# Designing an antibody against a Sporomusa STAS domain

How can one antibody surface suit both exposed hydrocarbon and charges of either sign? This site on a STAS domain-containing protein from Sporomusa mixes greasy side chains with carboxylates and arginines, spread over helices, a strand and loops. Covering the greasy parts can release water, but burying a charge without a partner is costly.

Target sequence: MTLQIRSNEEKVDLLIEGDIYEEHAECLRDMTFSYARRGIKKLDIQLCSTYYISSKGKQCLRLMKDTLDGQGVQVLFKPKL

Starting antibody Fv: VH: QVQLQQSGADLVRPGASVKLSCTASGFTVSGYYMHWVKQRPEQGLEWIGRIFLRAGDIKYAPKFQDKATLTADTSSNTAYLQLSSLTSEDTAVYYCGRGWSLYSWGQGTTLTVSS VL: DIVMTQSQKLMSTSVGDRVSITCKASQIVFFLLAWYQQKPGQSPKPLIYLADTRHTGVPDRFTGSGSGTDFTLTINNVQSDDLADYFCLQYGSLPATFGAGTKLELK

In silico complex, binder last:
Amino acid sequence: MTLQIRSNEEKVDLLIEGDIYEEHAECLRDMTFSYARRGIKKLDIQLCSTYYISSKGKQCLRLMKDTLDGQGVQVLFKPKL
Amino acid sequence: QVQLQQSGADLVRPGASVKLSCTASGFTVSGYYMHWVKQRPEQGLEWIGRIFLRAGDIKYAPKFQDKATLTADTSSNTAYLQLSSLTSEDTAVYYCGRGWSLYSWGQGTTLTVSS
Amino acid sequence: DIVMTQSQKLMSTSVGDRVSITCKASQIVFFLLAWYQQKPGQSPKPLIYLADTRHTGVPDRFTGSGSGTDFTLTINNVQSDDLADYFCLQYGSLPATFGAGTKLELK
């Protein structure tokens, strides 16, 4: 998996290339939680060349999104999970 | 209770190859990034590369591209670092590590390359 | 390769002091930075990841801060057990690269 980051004061774009397993989802969760603590309100996660997401990885990403939504932080996956 | 147990110290001759091992407990090696790091007193810590076996994802630092080969074996839950064409510059302590940010480390293996 | 500079090679301190160790990246690494403690004859012990997040079991007196290129590890109320070498690692760009280290010793 490779990661590219673009950000401004209010929004962060994460470009993810490759398949996503449990550790990748955990790392993305910890990063997005860190962005939320730093005041970011909007996170776009673009999945490029992602042909497989493990079931535990998908669960982790969904829980991450729900948690951040409850804190007023919008997380948008492109494409949708 | 994550643990990384590395193979014991090794003394080898120049020109030979060596394969260092790192056996994990508390997690399955194929589902995590496994890194290797070289440490020498004068050159500090140098990242060799990482492997994520389940995705077939292996990356090397350019300096180690022709020196190191990273593999892992799910059945023994062990990651390996093979070093080829050994020289005195390969004398170092080698660490394995787990996770994207290297959040668990083995105890290290001392490799001595001596003629 | 991204060069990580720890300009302070050696720092002298006293028990109870507050110490700040700096690390500067030659290029932006966002907050993908970790801190490690290493004592003679031991492997590095993880302290901080994501610039500001403590690993489990790391005392609250260790705090990390910074983003972009400039990072700081702060040790409040230094204890004798904190006397060690401290290294930063950037993992935002491959190859991952370490700082040369800062040794913390007693006055």
């Amino acid at each position: 998996m490779t990661l590219q980051i673009r950000s401004n004061e209010e929004k962060v774009d994460l470009l993810i290339e490759g398949d996503i397993y449990e550790e990748h989802a955990e790392c993305l969760r910890d990063m997005t939680f860190s962005y939320a603590r730093r005041g970011i309100k909007k996170l776009d996660i673009q999945l490029c060349s992602t042909y497989y997401i493990s079931s535990k990885g998908k669960q982790c990403l969904r829980l991450m999104k729900d948690t951040l939504d409850g804190q007023g932080v919008q997380v948008l996956f492109k494409p949708k999970l | 209770q994550v643990q990384l147990q590395q193979s014991g110290a090794d003394l080898v001759r120049p020109g030979a190859s060596v394969k260092l091992s790192c056996t994990a407990s508390g997690f399955t090696v194929s589902g995590y990034y496994m890194h290797w790091v070289k440490q020498r007193p004068e050159q500090g810590l140098e990242w060799i590369g990482r492997i994520f076996l389940r995705a077939g994802d292996i990356k090397y630092a350019p300096k180690f591209q022709d020196k190191a080969t990273l593999t892992a074996d799910t059945s023994s839950n062990t990651a390996y670092l093979q070093l080829s064409s050994l020289t005195s510059e390969d004398t170092a302590v080698y660490y394995c590590g787990r996770g994207w940010s290297l959040y668990s480390w083995g105890q290290g293996t001392t490799l001595t390359v001596s003629s | 390769d991204i060069v990580m500079t720890q300009s302070q090679k050696l720092m002298s301190t006293s028990v109870g002091d507050r110490v700040s160790i700096t690390c500067k990246a030659s290029q932006i690494v966002f907050f993908l930075l970790a801190w490690y403690q290493q004592k003679p004859g031991q492997s590095p012990k993880p302290l901080i990841y994501l610039a500001d997040t403590r690993h489990t079991g790391v005392p609250d007196r260790f705090t990390g801060s910074g983003s972009g290129t400039d990072f700081t590890l702060t040790i409040n109320n230094v204890q004798s057990d904190d006397l060690a070498d401290y290294f930063c690692l950037q993992y935002g760009s491959l190859p991952a690269t370490f700082g040369a280290g800062t040794k913390l010793e007693l006055k």

All structures and binding outcomes here are computed predictions, with no laboratory measurement behind them. Binder residues carry H: (heavy chain) or L: (light chain), target residues have no prefix, and numbering runs sequentially along each chain. Each variant is compared with the parent sequence, meaning the best design so far.

## CDR-H2 and the charged contacts

Would ordering H:Phe52Leu/L:Asp52Ser give a better predicted binder? H:Phe52, in CDR-H2, rests against Tyr21 and His24, while L:Asp52, in CDR-L2, forms salt bridges with Arg37 and Arg38. No, a much worse one. Leucine reaches only His24, and serine just grazes Arg38. Losing either the ring or the charge could be responsible.

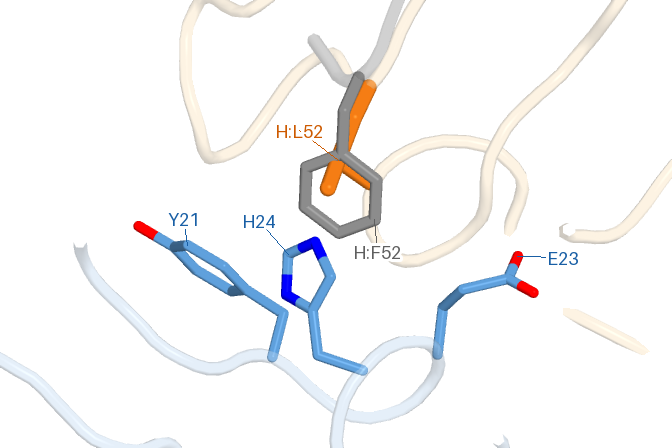
H:Phe52Leu near Tyr21, Glu23 and His24, with the old side chain gray, the new one orange and target residues blue. Each close-up shows one of several predicted models, with close polar atoms joined by dashes; the text counts only contacts that most of the models share.

Is H:Tyr103His/L:Asp52Trp a predicted gain, loss or neutral change? H:Tyr103, in CDR-H3, hydrogen-bonds to Glu23, and L:Asp52 pairs with the two arginines. It is a large loss. Histidine finds no stable partner, and tryptophan lies against Arg38 without balancing its charge. Both heavily penalized variants lack the aspartate, which suggests that it matters, though neither isolates it.

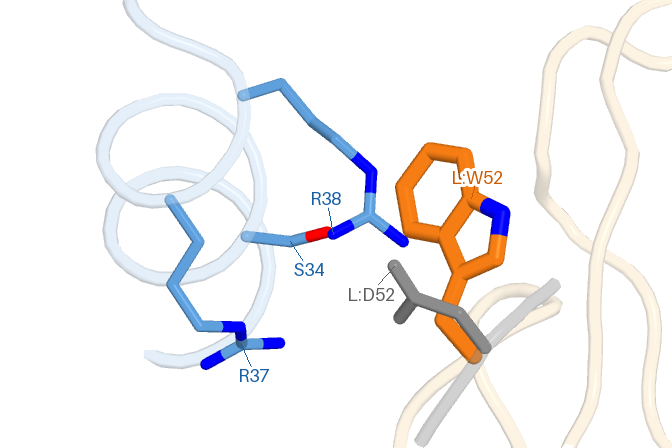
L:Asp52Trp near Ser34, Arg37 and Arg38.

Will H:Phe52Gln, replacing the ring against Tyr21 and His24, let the binder engage more strongly? No, the prediction is less strongly. Glutamine only brushes Glu23 and His24. A flexible amide is probably a poor substitute for a flat face between two target rings.

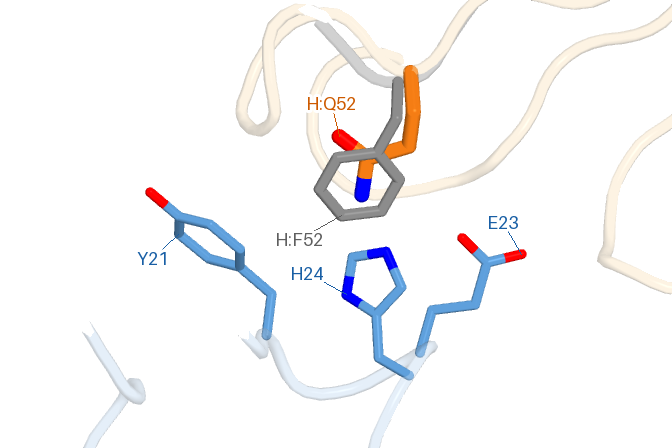
H:Phe52Gln near Tyr21, Glu23 and His24.

Does H:Phe52Gln/H:Asp57Tyr leave predicted binding unchanged? Besides the same ring, it replaces a CDR-H2 aspartate that hydrogen-bonds to the Met1 backbone. No, it falls sharply. The model cannot place this binder reliably, so new contacts are unknown. The drop exceeds that for glutamine alone, suggesting that tyrosine adds a cost.

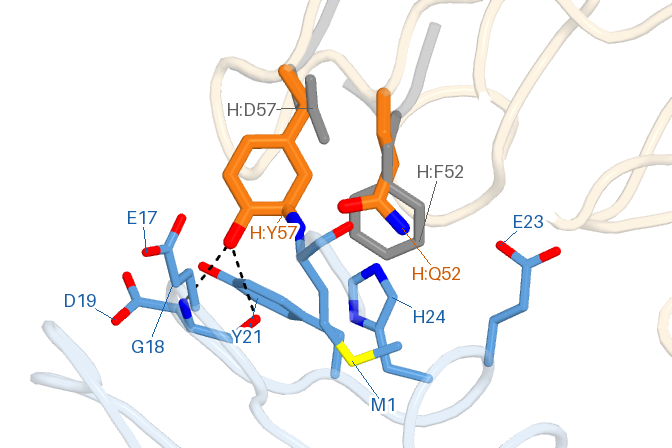
H:Phe52Gln/H:Asp57Tyr with target residues including Met1, Asp19, Tyr21 and His24.

## The helix face around Asp30

If L:Phe31Asn/L:Tyr49Gly were adopted, would it be worth keeping? L:Phe31, in CDR-L1, covers Ser34, Tyr35 and Arg38, and the framework residue L:Tyr49 leans on Asp30. Not especially, as predicted binding barely changes. Asparagine hydrogen-bonds to Ser34 and Tyr35, while glycine makes no lasting contact. The new bonds may offset the lost packing.

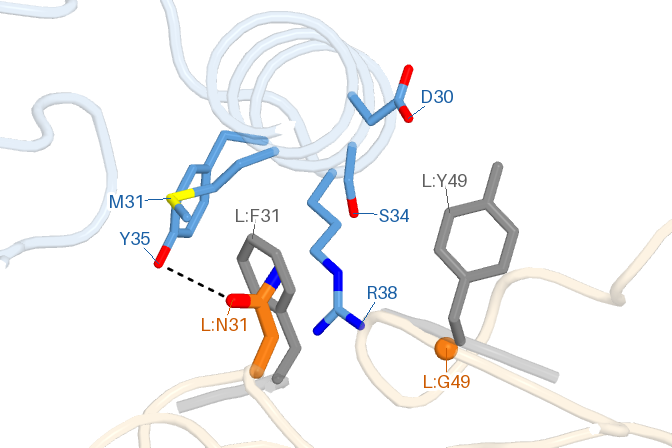
L:Phe31Asn/L:Tyr49Gly near Asp30, Met31, Ser34, Tyr35 and Arg38.

Would L:Leu33Val/L:Tyr49Lys make a better binder? L:Leu33, in CDR-L1, has no persistent target contact, and L:Tyr49 lies against Asp30. Yes, a better one is predicted, and it becomes the parent sequence. Lysine forms a salt bridge with Asp30, while valine stays out of contact. Charge pairing is the likely reason, although an indirect effect of valine cannot be excluded.

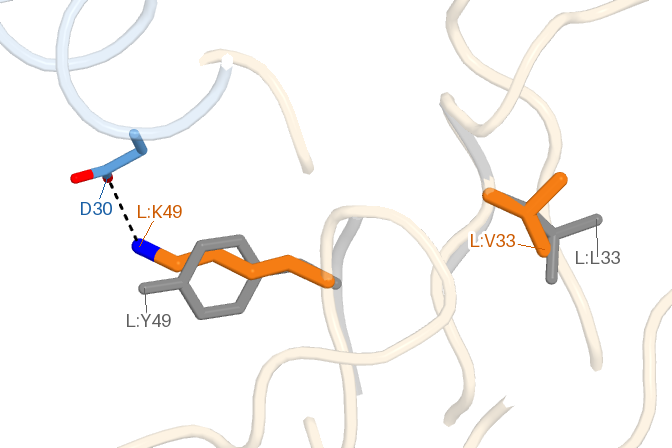
L:Tyr49Lys/L:Leu33Val with target Asp30.

## Around Tyr21, Glu23 and Ile5

Does H:Arg54Trp, at a CDR-H2 position resting on Tyr21, count as a gain, a loss or neither? It is neutral in the prediction. Tryptophan also lies on Tyr21 and makes a backbone hydrogen bond to it. The position seems to need neither a positive charge nor a larger surface.

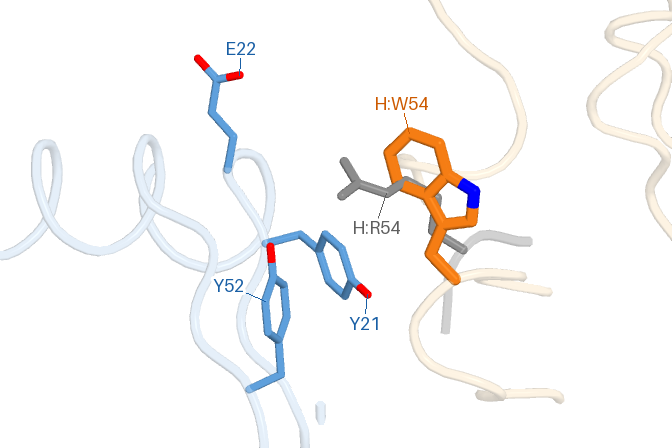
H:Arg54Trp near target Tyr21, Glu22 and Tyr52.

Will H:Tyr32Asp/L:Phe30Asn strengthen engagement? H:Tyr32, in CDR-H1, sits against Glu23, and L:Phe30, in CDR-L1, against Ile5. No, modelled binding is far weaker. Both replacements make only glancing contact, and the backbone hydrogen bonds from H:Tyr33 and H:Trp100 to Glu23 disappear. Repulsion between aspartate and Glu23 is plausible, but the loss of packing at Ile5 may contribute.

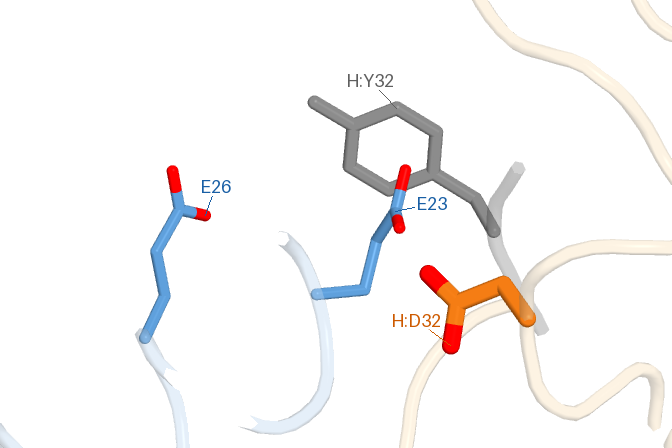
H:Tyr32Asp near Glu23 and Glu26.

Does binding stay the same with L:Phe30His, which alone alters the ring on Ile5? No, predicted binding goes up, and this becomes the parent sequence. Histidine still lies on Ile5, while the bond from H:Tyr103 to Glu23 drops out. The contacts do not explain the gain, though a smaller, more polar ring may suit a partly exposed position.

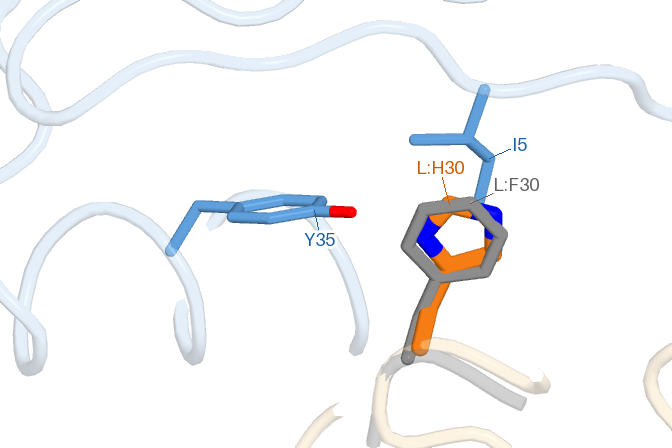
L:Phe30His near Ile5 and Tyr35.

## Packing across the site

Would L:Leu50Ile be worth adopting, given that this CDR-L2 leucine touches Asp30 and Met31? No, predicted binding declines steeply. Isoleucine keeps only Asp30, although L:Phe31 picks up Met31 and H:Tyr103 regains Glu23. Branching next to the backbone may fit poorly here, but these small shifts in contact hardly explain so large a loss.

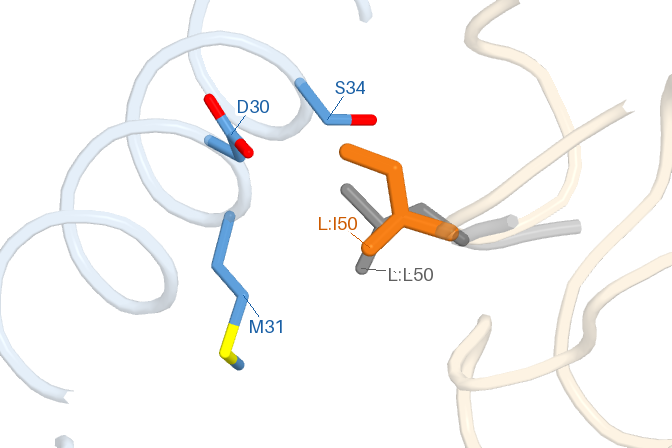
L:Leu50Ile near Asp30, Met31 and Ser34.

Would ordering H:Arg54Leu/L:Gly92Leu give a better binder? H:Arg54 meets Tyr21 through packing and a backbone hydrogen bond, while L:Gly92, in CDR-L3, has no stable contact. Yes, the model favors it, and it becomes the parent sequence. H:Leu54 keeps both interactions and L:Leu92 reaches Ile5. H:Arg50 also bonds to the Met1 backbone, and L:Phe31 touches Met31. Extra hydrophobic cover may help, but neither change is tested alone.

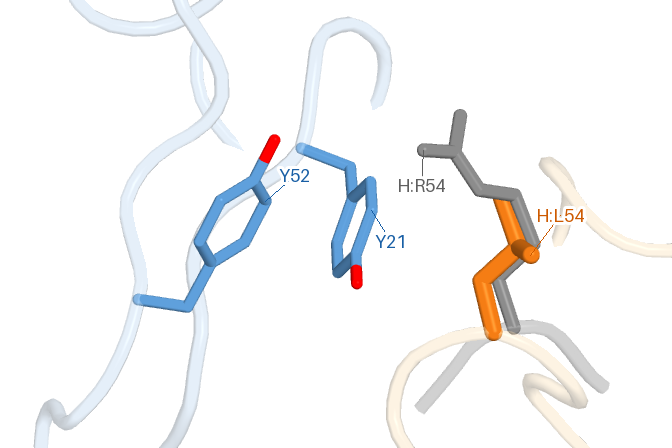
H:Arg54Leu near target Tyr21 and Tyr52.

Is L:Leu32Trp, at a CDR-L1 position against Met31, a gain, a loss or neutral? It is a large predicted loss. Tryptophan touches Leu3, Ile5, Cys27 and Met31, but L:Leu92 leaves Ile5 and H:Arg50 loses Met1. The bulky ring probably crowds its neighbors, so touching more residues need not mean fitting better.

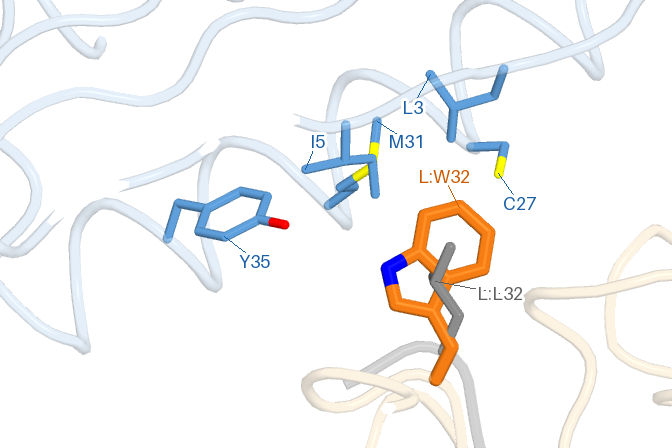
L:Leu32Trp among Leu3, Ile5, Cys27, Met31 and Tyr35.

Will L:Phe31Gln/L:Ser93Phe make the binder hold more tightly? L:Phe31 now spans Met31, Ser34, Tyr35 and Arg38, while L:Ser93, in CDR-L3, makes no steady contact. No, about as tightly in the prediction. Glutamine hydrogen-bonds to Ser34 and Tyr35 and packs on the latter. The new phenylalanine finds no partner, so it probably adds little.

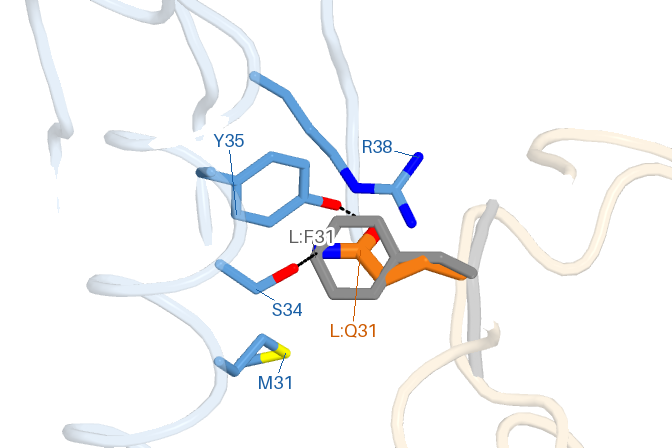
L:Phe31Gln near Met31, Ser34, Tyr35 and Arg38.

Does L:Leu92Val, shortening the side chain on Ile5, leave binding unchanged? Yes, the computed result is about the same. Valine only skims Ile5, which suggests that close packing here is not the main source of the earlier paired gain.

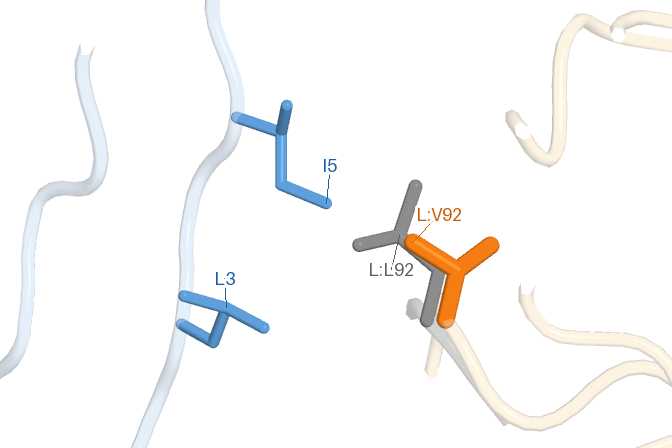
L:Leu92Val near Leu3 and Ile5.

## Polar contacts and the CDR-H3 loop

Would H:Gly99Asn be worth keeping, at a CDR-H3 position that just grazes Glu23? Not especially, since expected binding hardly moves. Asparagine hydrogen-bonds to Glu23 and H:Tyr33 gains packing there, but L:Phe31 loses Met31. The new bond may only repay the cost of displacing water.

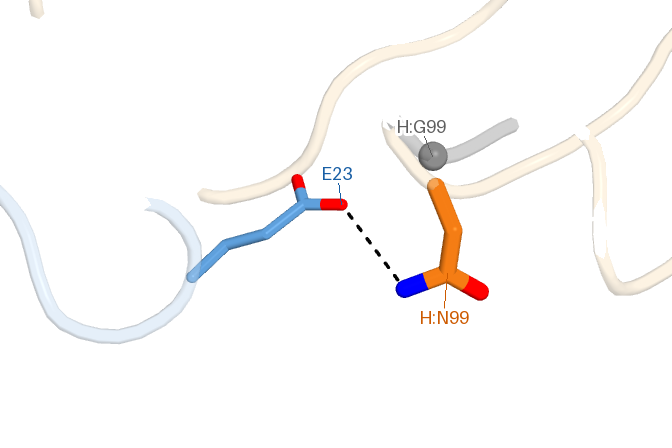
H:Gly99Asn beside Glu23.

Would L:Phe31Gln alone, replacing the ring across Met31, Ser34, Tyr35 and Arg38, give a better binder? No, an equivalent one is predicted. Glutamine again bonds to Ser34 and Tyr35. With the change isolated, polar bonding appears to be a fair trade for broad packing here.

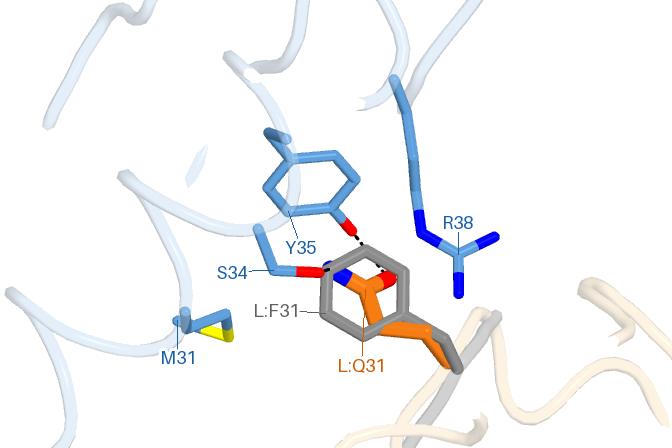
L:Phe31Gln alone, with Met31, Ser34, Tyr35 and Arg38.

Is H:Leu54Tyr/H:Trp100Ile a gain, a loss or neutral? H:Leu54 rests on Tyr21, while H:Trp100, in CDR-H3, covers Met1, Leu3 and Cys27 and bonds through its backbone to Glu23. It is a predicted loss. Tyrosine preserves the Tyr21 contacts, and isoleucine holds Glu23 and Cys27 but misses Met1 and Leu3. H:Arg50 and L:Leu92 also lose their contacts. Since position 54 tolerated a large ring earlier, removing H:Trp100 is the likelier cause.

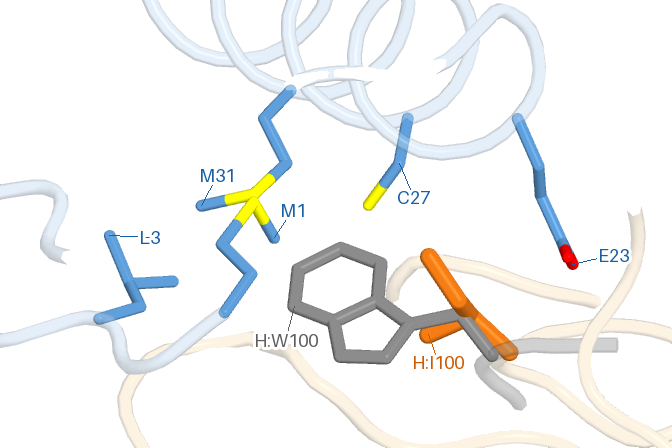
H:Trp100Ile near Met1, Leu3, Glu23, Cys27 and Met31.

## What this target wants

The best design carries H:Arg54Leu/L:Phe30His/L:Leu33Val/L:Tyr49Lys/L:Gly92Leu. It is predicted to bind far better than the start, with a confidently modelled interface.

Final sequence: VH: QVQLQQSGADLVRPGASVKLSCTASGFTVSGYYMHWVKQRPEQGLEWIGRIFLLAGDIKYAPKFQDKATLTADTSSNTAYLQLSSLTSEDTAVYYCGRGWSLYSWGQGTTLTVSS VL: DIVMTQSQKLMSTSVGDRVSITCKASQIVHFLVAWYQQKPGQSPKPLIKLADTRHTGVPDRFTGSGSGTDFTLTINNVQSDDLADYFCLQYLSLPATFGAGTKLELK

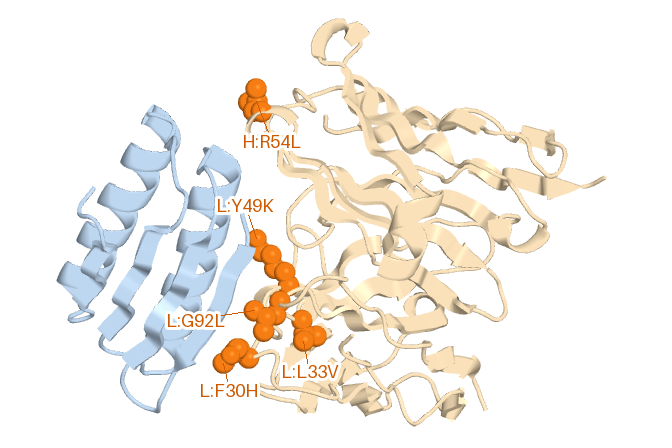
The final complex, with the target pale blue, the binder pale orange and side chains that differ from the start as orange spheres.

The predictions favor a heavy chain that meets the target with rings: H:Phe52 against Tyr21 and His24, H:Trp100 over Met1, Leu3 and Cys27, and tyrosines H:32, H:33 and H:103 around Glu23. H:Arg50 and H:Asp57 bond to the Met1 backbone. On the light chain they favor complementary charges, with L:Lys49 facing Asp30 and L:Asp52 facing Arg37 and Arg38. They also favor leucines at L:32 and L:50, and histidine at L:30 against Ile5.

There is more freedom at H:54, at L:92, which takes leucine or valine, and at L:31, which takes a ring or an amide. The clearest things to avoid are glutamine at H:52, tryptophan at L:32 and isoleucine at L:50. On the weaker evidence of paired changes, the predictions also discourage removing L:Asp52, shrinking H:Trp100, putting tyrosine at H:57 or placing an acid beside Glu23.